User: The target is a DUF2778 domain-containing protein from Enterobacteriaceae.

Target sequence: MGLATCLYSITLGMLSCVSDIPGDDNSYGVLTISVASGNNGNNMQCKNNPGCTHLQNRGPIPQGVWTWNVNGPGATNRKPNGIRLVPSANTETYNRDGFLIHSCLNAFGPSLGPRFCSEGCITGSSNDMQKLNELIFSEPDNTLTVTD

Starting minibinder: SAEELFEILRLLSDLRAILARSASSERDKRKFRRFKRLTVDVTRAALQGDSPGVIREKLEKLMDVLADDFGDDPEVREEIERVFAVYERYRRDR

The predicted pose of the binder on its target:
Amino acid sequence: MGLATCLYSITLGMLSCVSDIPGDDNSYGVLTISVASGNNGNNMQCKNNPGCTHLQNRGPIPQGVWTWNVNGPGATNRKPNGIRLVPSANTETYNRDGFLIHSCLNAFGPSLGPRFCSEGCITGSSNDMQKLNELIFSEPDNTLTVTD
Amino acid sequence: SAEELFEILRLLSDLRAILARSASSERDKRKFRRFKRLTVDVTRAALQGDSPGVIREKLEKLMDVLADDFGDDPEVREEIERVFAVYERYRRDR
Repeated sequence: MGLATCLYSITLGMLSCVSDIPGDDNSYGVLTISVASGNNGNNMQCKNNPGCTHLQNRGPIPQGVWTWNVNGPGATNRKPNGIRLVPSANTETYNRDGFLIHSCLNAFGPSLGPRFCSEGCITGSSNDMQKLNELIFSEPDNTLTVTD
Repeated sequence: SAEELFEILRLLSDLRAILARSASSERDKRKFRRFKRLTVDVTRAALQGDSPGVIREKLEKLMDVLADDFGDDPEVREEIERVFAVYERYRRDR
């Protein structure tokens, strides 16, 4: 049983993942994509800003270790079916919740643009989220480390 | 810098998708698997915070293999050139 291990660097706006499963059938074992968490609403420049993680509905997902359950709600790259992230016991969440990984093109209409796509969820293009789903779809126990 | 490293890794992710679609012969599939393993090695080293020297060594090996195994493929030449352009900047920043 292989596990995907991921890192999101808030400052770099990058999500990078490796999987322990060998890619003998052309499955992906590695992926690095551009992502965003948080937004620049109300002239607060909080998109991909690690100084904002305490701000409700503005800042990125807080730094720390998270896990994701690909068999639960959010197993797709579409909101509300995005991948739900669960904080580890030691992750300071500032009482924020509802963090997902999903695309900006949701089930209810076209993306509103990068400024307002995320209130804290990790977001990327639909194509990149499909690649991520292909990497993690068969791996129910994945970890994500969020860093600056 | 970490910015250049992760840009290389991102470009390599795009390139890998192209190479996976192009691999038809068993020889091509072996080259692709080697490239993928080396990409995993560099990426894991970066994610686990290995020293810059370790990351540079692994990345240099990957870039050599990319040039040797895929450097003459006209289908991916432009993508390879983009990767090497960022890699040259990455090398100079040290």

Expert: All structures and binding effects discussed here come from prediction rather than measurement.

User: The first round combines the binder mutations Glu3Asp in helix 1 with Lys36Ile and Arg44Gln in helix 2. Is predicted binding diminished?

Expert: Yes, greatly. In the starting design, Glu3 touches target Leu12, Lys36 hydrogen-bonds to the backbone of target Ser27, and Arg44 forms a salt bridge with target Asp20. The variant has no reliable bound structure. Removing both positive charges near an acidic loop may contribute, but no mutation can be singled out.

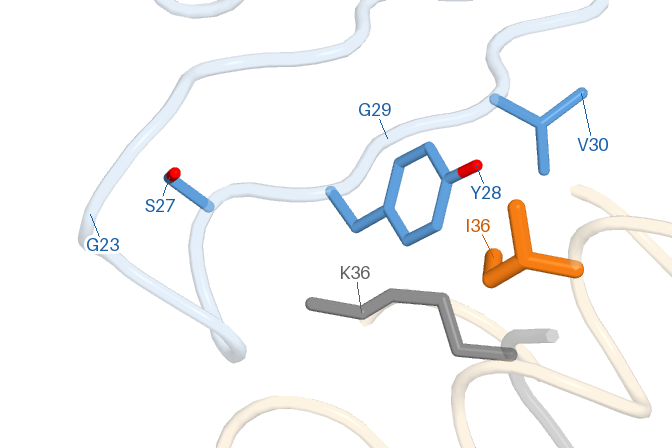
Lys36Ile near target Ser27 to Val30, with the old side chain gray, the new one orange and target residues blue. Only one of the repeated predictions is pictured each time, with dashes for its possible hydrogen bonds; the discussion ignores those that don't recur across predictions.

User: Relative to the baseline, still the starting design, is Leu47Tyr in helix 2 modelled as tighter or looser?

Expert: Much looser. Leu47 rests against the target's strand residues Leu7, Ser16, Cys17 and Val18, whereas with tyrosine no convincing complex emerges. This patch probably suits a compact aliphatic side chain better than a long ring with a polar tip.

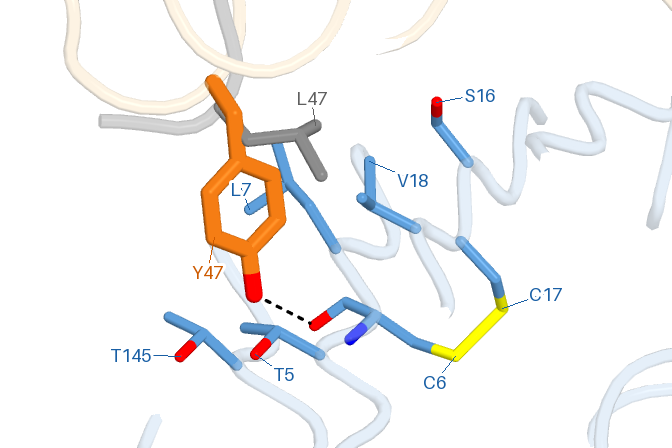
Leu47Tyr beside target Leu7, Ser16, Cys17 and Val18.

User: Does binding get worse or better with Phe6Gln in helix 1?

Expert: Far worse, most likely. Phe6 covers target Leu12, Met14 and Ser16, and the glutamine variant cannot be placed confidently. A flexible amide is presumably a poor substitute for a broad ring on this largely hydrophobic surface.

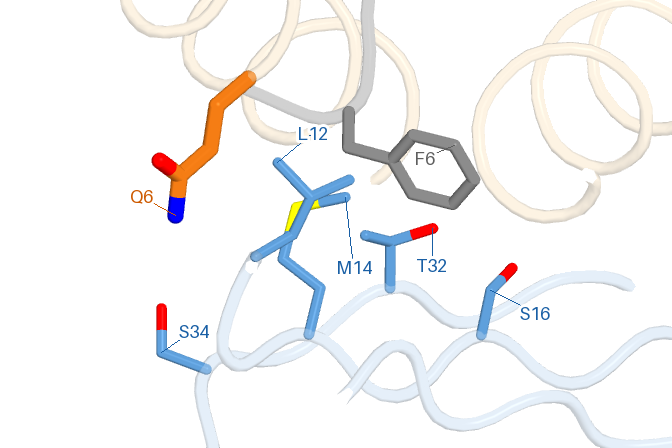
Phe6Gln near target Leu12, Met14 and Ser16.

User: Is binding diminished by Arg44Asn alone?

Expert: Yes, sharply in the prediction. The salt bridge to target Asp20 disappears, and the short, neutral asparagine only grazes target Val18. New contacts from binder Ser13, Lys36 and Arg37 do not compensate, suggesting that the charge pair matters in this design.

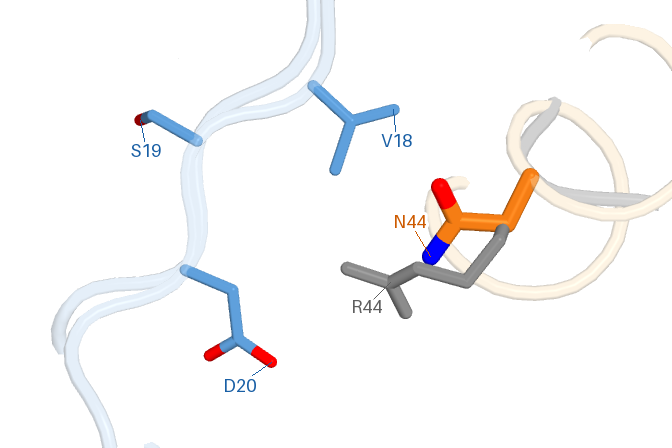
Arg44Asn near target Val18, Ser19 and Asp20.

User: Do Leu9Pro, Arg10Phe and Ser13Pro, all in helix 1, make a tighter or looser binder?

Expert: A much looser one is predicted. All three original residues touch target Thr32, with Arg10 also reaching Met14 and Ser13 hydrogen-bonding to the Thr32 backbone. No dependable binding position remains. Prolines disrupt helices, which makes them likely culprits, although the mutations are not separated.

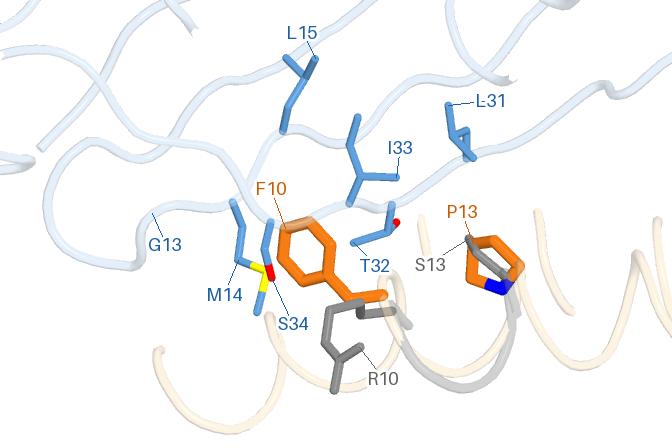
Arg10Phe and Ser13Pro near target Met14 and Thr32, with the variant overlaid on the baseline pose.

User: Is binding worse or better with Phe6Tyr, Arg10Tyr and Lys36Leu?

Expert: Worse, most likely. Tyr6 keeps target Leu12 and Met14 but loses Ser16, while Tyr10 adds target Ile33 to its contacts. Leu36 leans on target Ser27 and Tyr28 but cannot make lysine's side-chain hydrogen bond, and binder Leu47 loses target Leu7. The added packing apparently does not cover these losses.

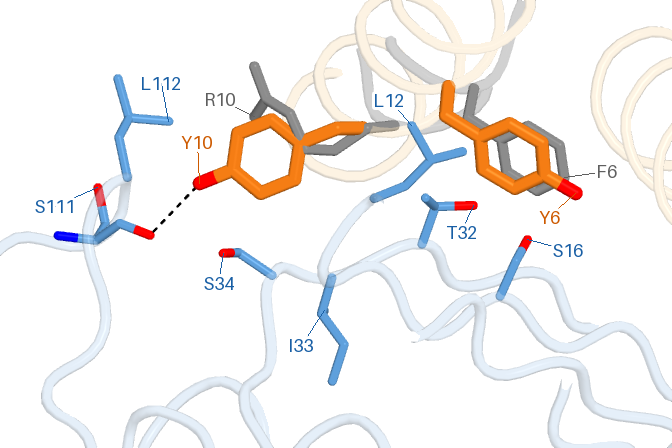
Arg10Tyr and Phe6Tyr near target Leu12, Ser16, Thr32 and Ile33.

User: Is binding diminished with Arg33Tyr, Lys36Asn and Leu47Tyr in helix 2?

Expert: Yes, heavily in the model. Arg33 has no stable partner, and its replacement merely brushes target Asn26. Asn36 hydrogen-bonds to the backbone of target Tyr28 instead of Ser27. Tyr47 finds a place against target Thr5, Leu7 and Val18 but gives up Ser16 and Cys17, consistent with an awkward fit. Binder Phe6 also loses target Ser16.

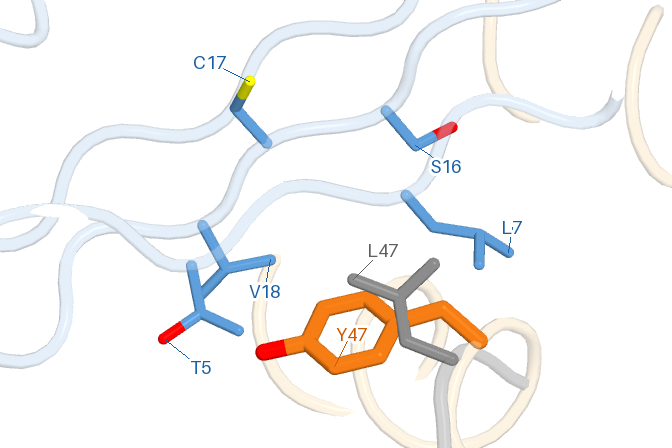
Leu47Tyr among target Thr5, Leu7, Ser16, Cys17 and Val18.

User: Is the variant with Leu9Phe, Arg44Glu and Leu47Tyr tighter or looser?

Expert: Far looser, by prediction. No credible complex forms, so the effect of enlarging Leu9 against target Thr32 is unclear. Glu44 would put a negative charge where arginine pairs with target Asp20, and Leu47Tyr is already damaging by itself.

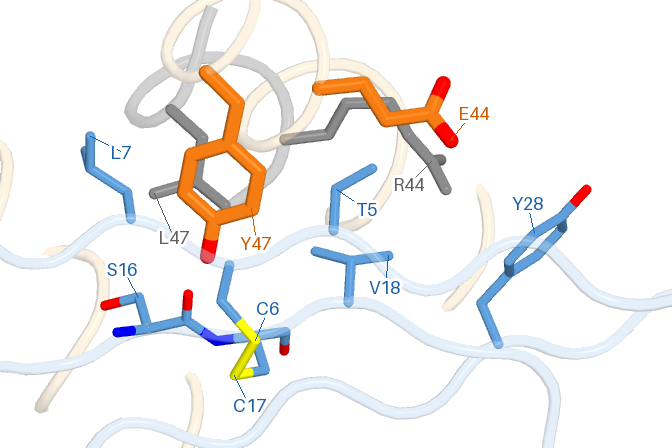
Leu47Tyr and Arg44Glu near target Leu7, Ser16, Cys17 and Val18.

User: Does Ala17Tyr in helix 1 make binding worse or better?

Expert: Better, most likely. Alanine makes no lasting contact, whereas tyrosine reaches Lys131 on a target helix. Binder Ser13 also gains target Leu31. An aromatic ring can lie along lysine's hydrocarbon stem, so it plausibly adds packing where alanine falls short. Ala17Tyr joins the baseline.

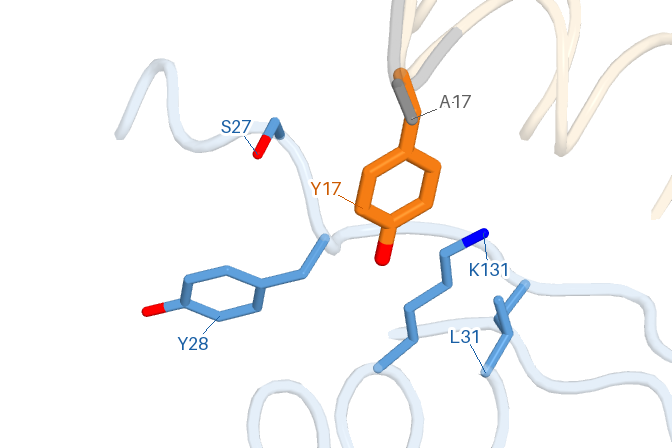
Ala17Tyr near target Tyr28, Leu31 and Lys131.

User: Against that new baseline, do Phe6Met, Leu9Tyr and Arg16Phe in helix 1 diminish binding?

Expert: Yes, the computed loss is large. Met6 holds target Leu12 and Met14 but not Ser16, and the larger Tyr9 still touches only target Thr32. Phe16 trades arginine's hydrogen bond to the target's Val30 backbone for packing against Gly29 and Val30. Binder Glu3 loses target Leu12, while binder Asp14 regains a salt bridge to target Lys131. These shifts do not clearly explain so large a drop.

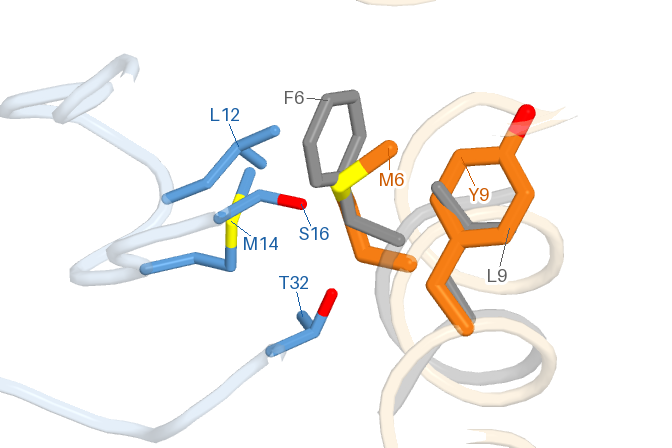
Phe6Met and Leu9Tyr near target Leu12, Met14, Ser16 and Thr32.

User: Tighter or looser with Leu9Trp, Ser13Asn and Lys36His?

Expert: Much looser is the prediction, with no trustworthy bound arrangement. In the baseline, Leu9 and Ser13 sit against target Thr32, Ser13 bonds to its backbone, and Lys36 bonds to the backbone of target Asp25. Larger residues may crowd Thr32, and histidine lacks lysine's reach and dependable charge.

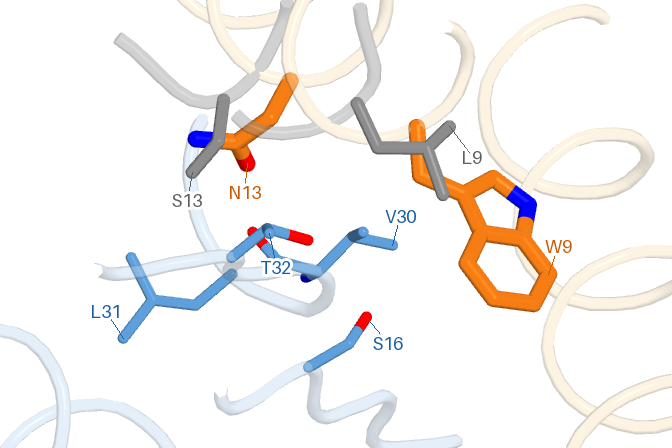
Ser13Asn and Leu9Trp near target Val30, Leu31 and Thr32.

User: Does binding get worse or better with Ala2Met, Arg16Ala and Leu47Ile?

Expert: Better, most likely. Met2, early in helix 1, only skims target Leu12, as alanine does. Ala16 gives up the hydrogen bond to target Val30 but touches target Tyr28, as binder Tyr17 and Ala20 now do. Ile47 keeps target Ser16 and Cys17 and exchanges Val18 for Thr5, Cys6 and Leu7. Removing arginine's bulk may let helix 1 settle against Tyr28, and isoleucine may fit the strands better, but credit cannot be divided. All three enter the baseline.

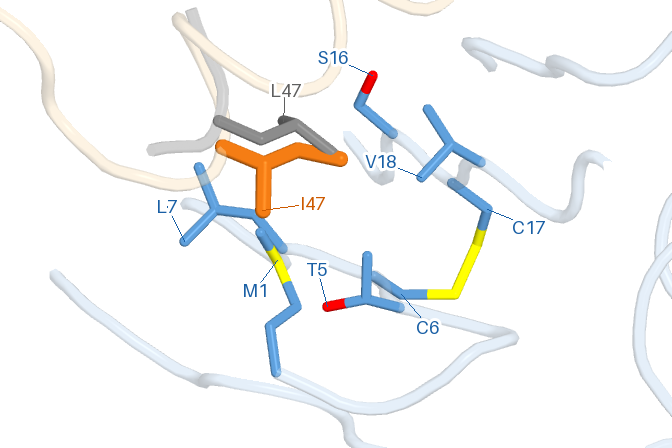
Leu47Ile among target Thr5, Cys6, Leu7, Ser16, Cys17 and Val18.

User: Is binding diminished when Lys36Phe is added to this baseline?

Expert: Yes, according to the model. Lys36 now forms a salt bridge with target Asp20 and hydrogen-bonds to the backbones of target Asp24 and Ser27. Phenylalanine only packs against target Ser27, Gly29 and Val30, and binder Ala16 loses target Tyr28. This acidic loop seems to prefer a charged hydrogen-bond donor to a hydrophobic ring.

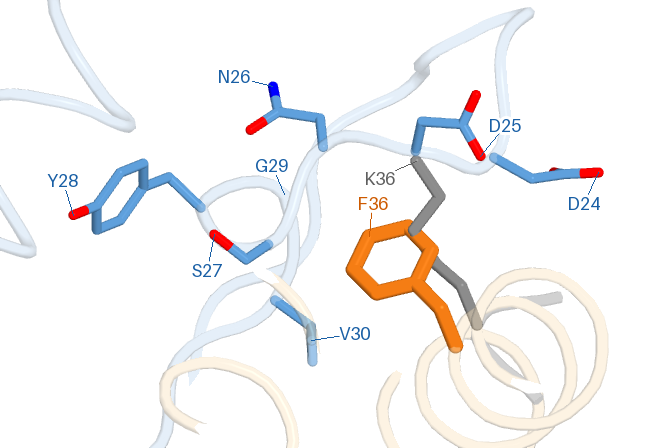
Lys36Phe beside target residues Asp24 to Val30.

User: Do Ser13Arg, Val40Ile and Ile47Lys give a tighter or looser binder?

Expert: Far looser, as modelled, and the binding position becomes uncertain. Ser13 fits against target Val30, Leu31 and Thr32, where arginine probably lacks room. Val40, in helix 2, touches target Val18, Asp20 and Val30, and isoleucine adds bulk there. Lys47 would bring a charge onto a largely nonpolar patch. Any of these could contribute.

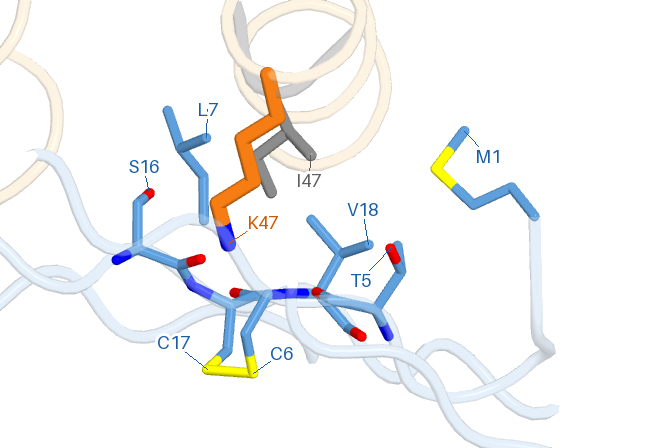
Ile47Lys near target Thr5, Leu7 and Cys17, with the variant overlaid on the baseline pose.

User: Is binding worse or better with Arg10Leu, Arg44Val and Gln48Phe?

Expert: Most likely neither, so the baseline stays. Leu10 keeps target Met14 and Thr32 and adds Ile33. Val44 touches target Val18 instead of Met1, while Phe48 in helix 2 reaches Met1, where glutamine has no steady contact. Replacing Arg44 may be tolerable now because Lys36 pairs with target Asp20 instead, though gains and losses could also cancel.

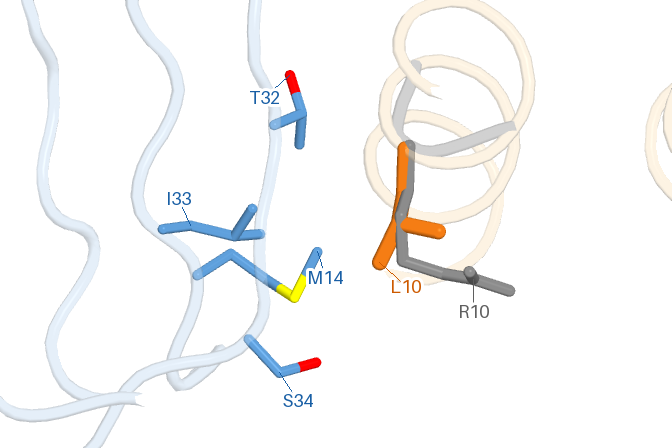
Arg10Leu near target Met14, Thr32 and Ile33.

User: Do Leu9His, Thr39Tyr and Ala46Leu diminish binding?

Expert: Yes, the expected loss is large. His9 still touches target Thr32. In helix 2, Tyr39 still meets target Val30, and Leu46, like alanine, hardly reaches target Leu7. Meanwhile, binder Phe6 loses target Leu7 and Ser16, and binder Ser13 loses target Val30. The bulkier side chains gain no partners and may push helix 1 out of place.

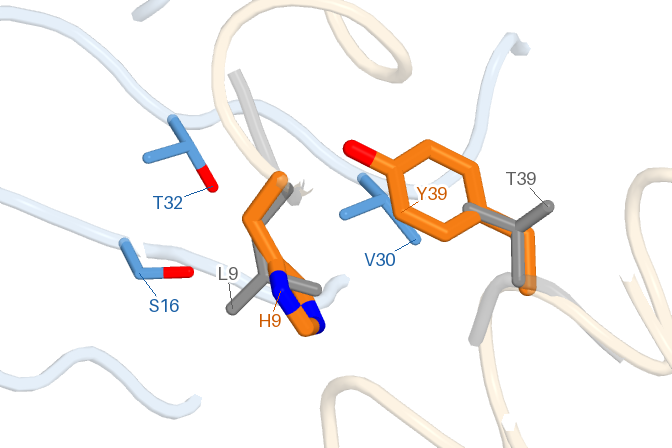
Thr39Tyr and Leu9His near target Ser16, Val30 and Thr32.

User: Which design comes out best overall?

Expert: The one carrying Ala2Met, Arg16Ala, Ala17Tyr and Leu47Ile. It has a confidently modelled interface and is predicted to bind far better than the start.

Its sequence: SMEELFEILRLLSDLAYILARSASSERDKRKFRRFKRLTVDVTRAAIQGDSPGVIREKLEKLMDVLADDFGDDPEVREEIERVFAVYERYRRDR

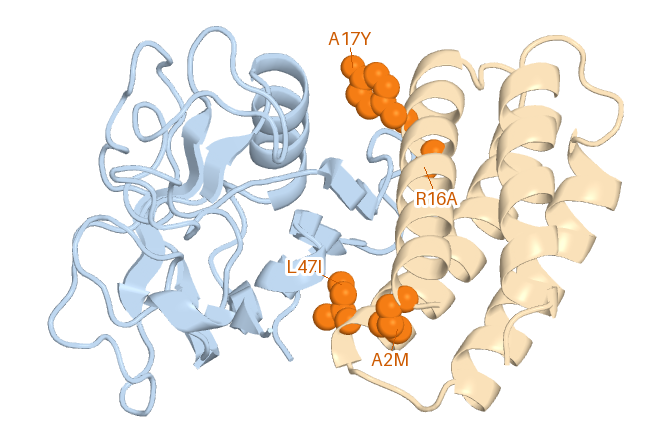
The final complex, with the target pale blue, the binder pale orange and side chains differing from the start as orange spheres.

User: What does this target want from a binder?

Expert: The predictions favor close hydrophobic packing on its strands. That means phenylalanine at binder position 6, over target Leu7, Leu12, Met14 and Ser16, and a compact aliphatic residue such as isoleucine at 47. Binder Leu9 and a small hydrogen-bonding Ser13 suit target Thr32, while the modestly sized Thr39, Val40 and Thr43 cover target Val18 and Val30, though these positions are never varied alone.

They also favor tyrosine at binder position 17, against target Tyr28 and Lys131, possibly helped by a small residue at 16. The target's acidic loop calls for positive charge, especially binder Lys36 near Asp20. Binder positions 10, 44 and 48 look more adaptable in the final design.

The predictions argue against glutamine at binder position 6, tyrosine at 47 and leaving target Asp20 without a positive partner. On evidence from combined mutations only, they also discourage helix prolines, charge at 47 and bulkier residues at 9, 13 and 39.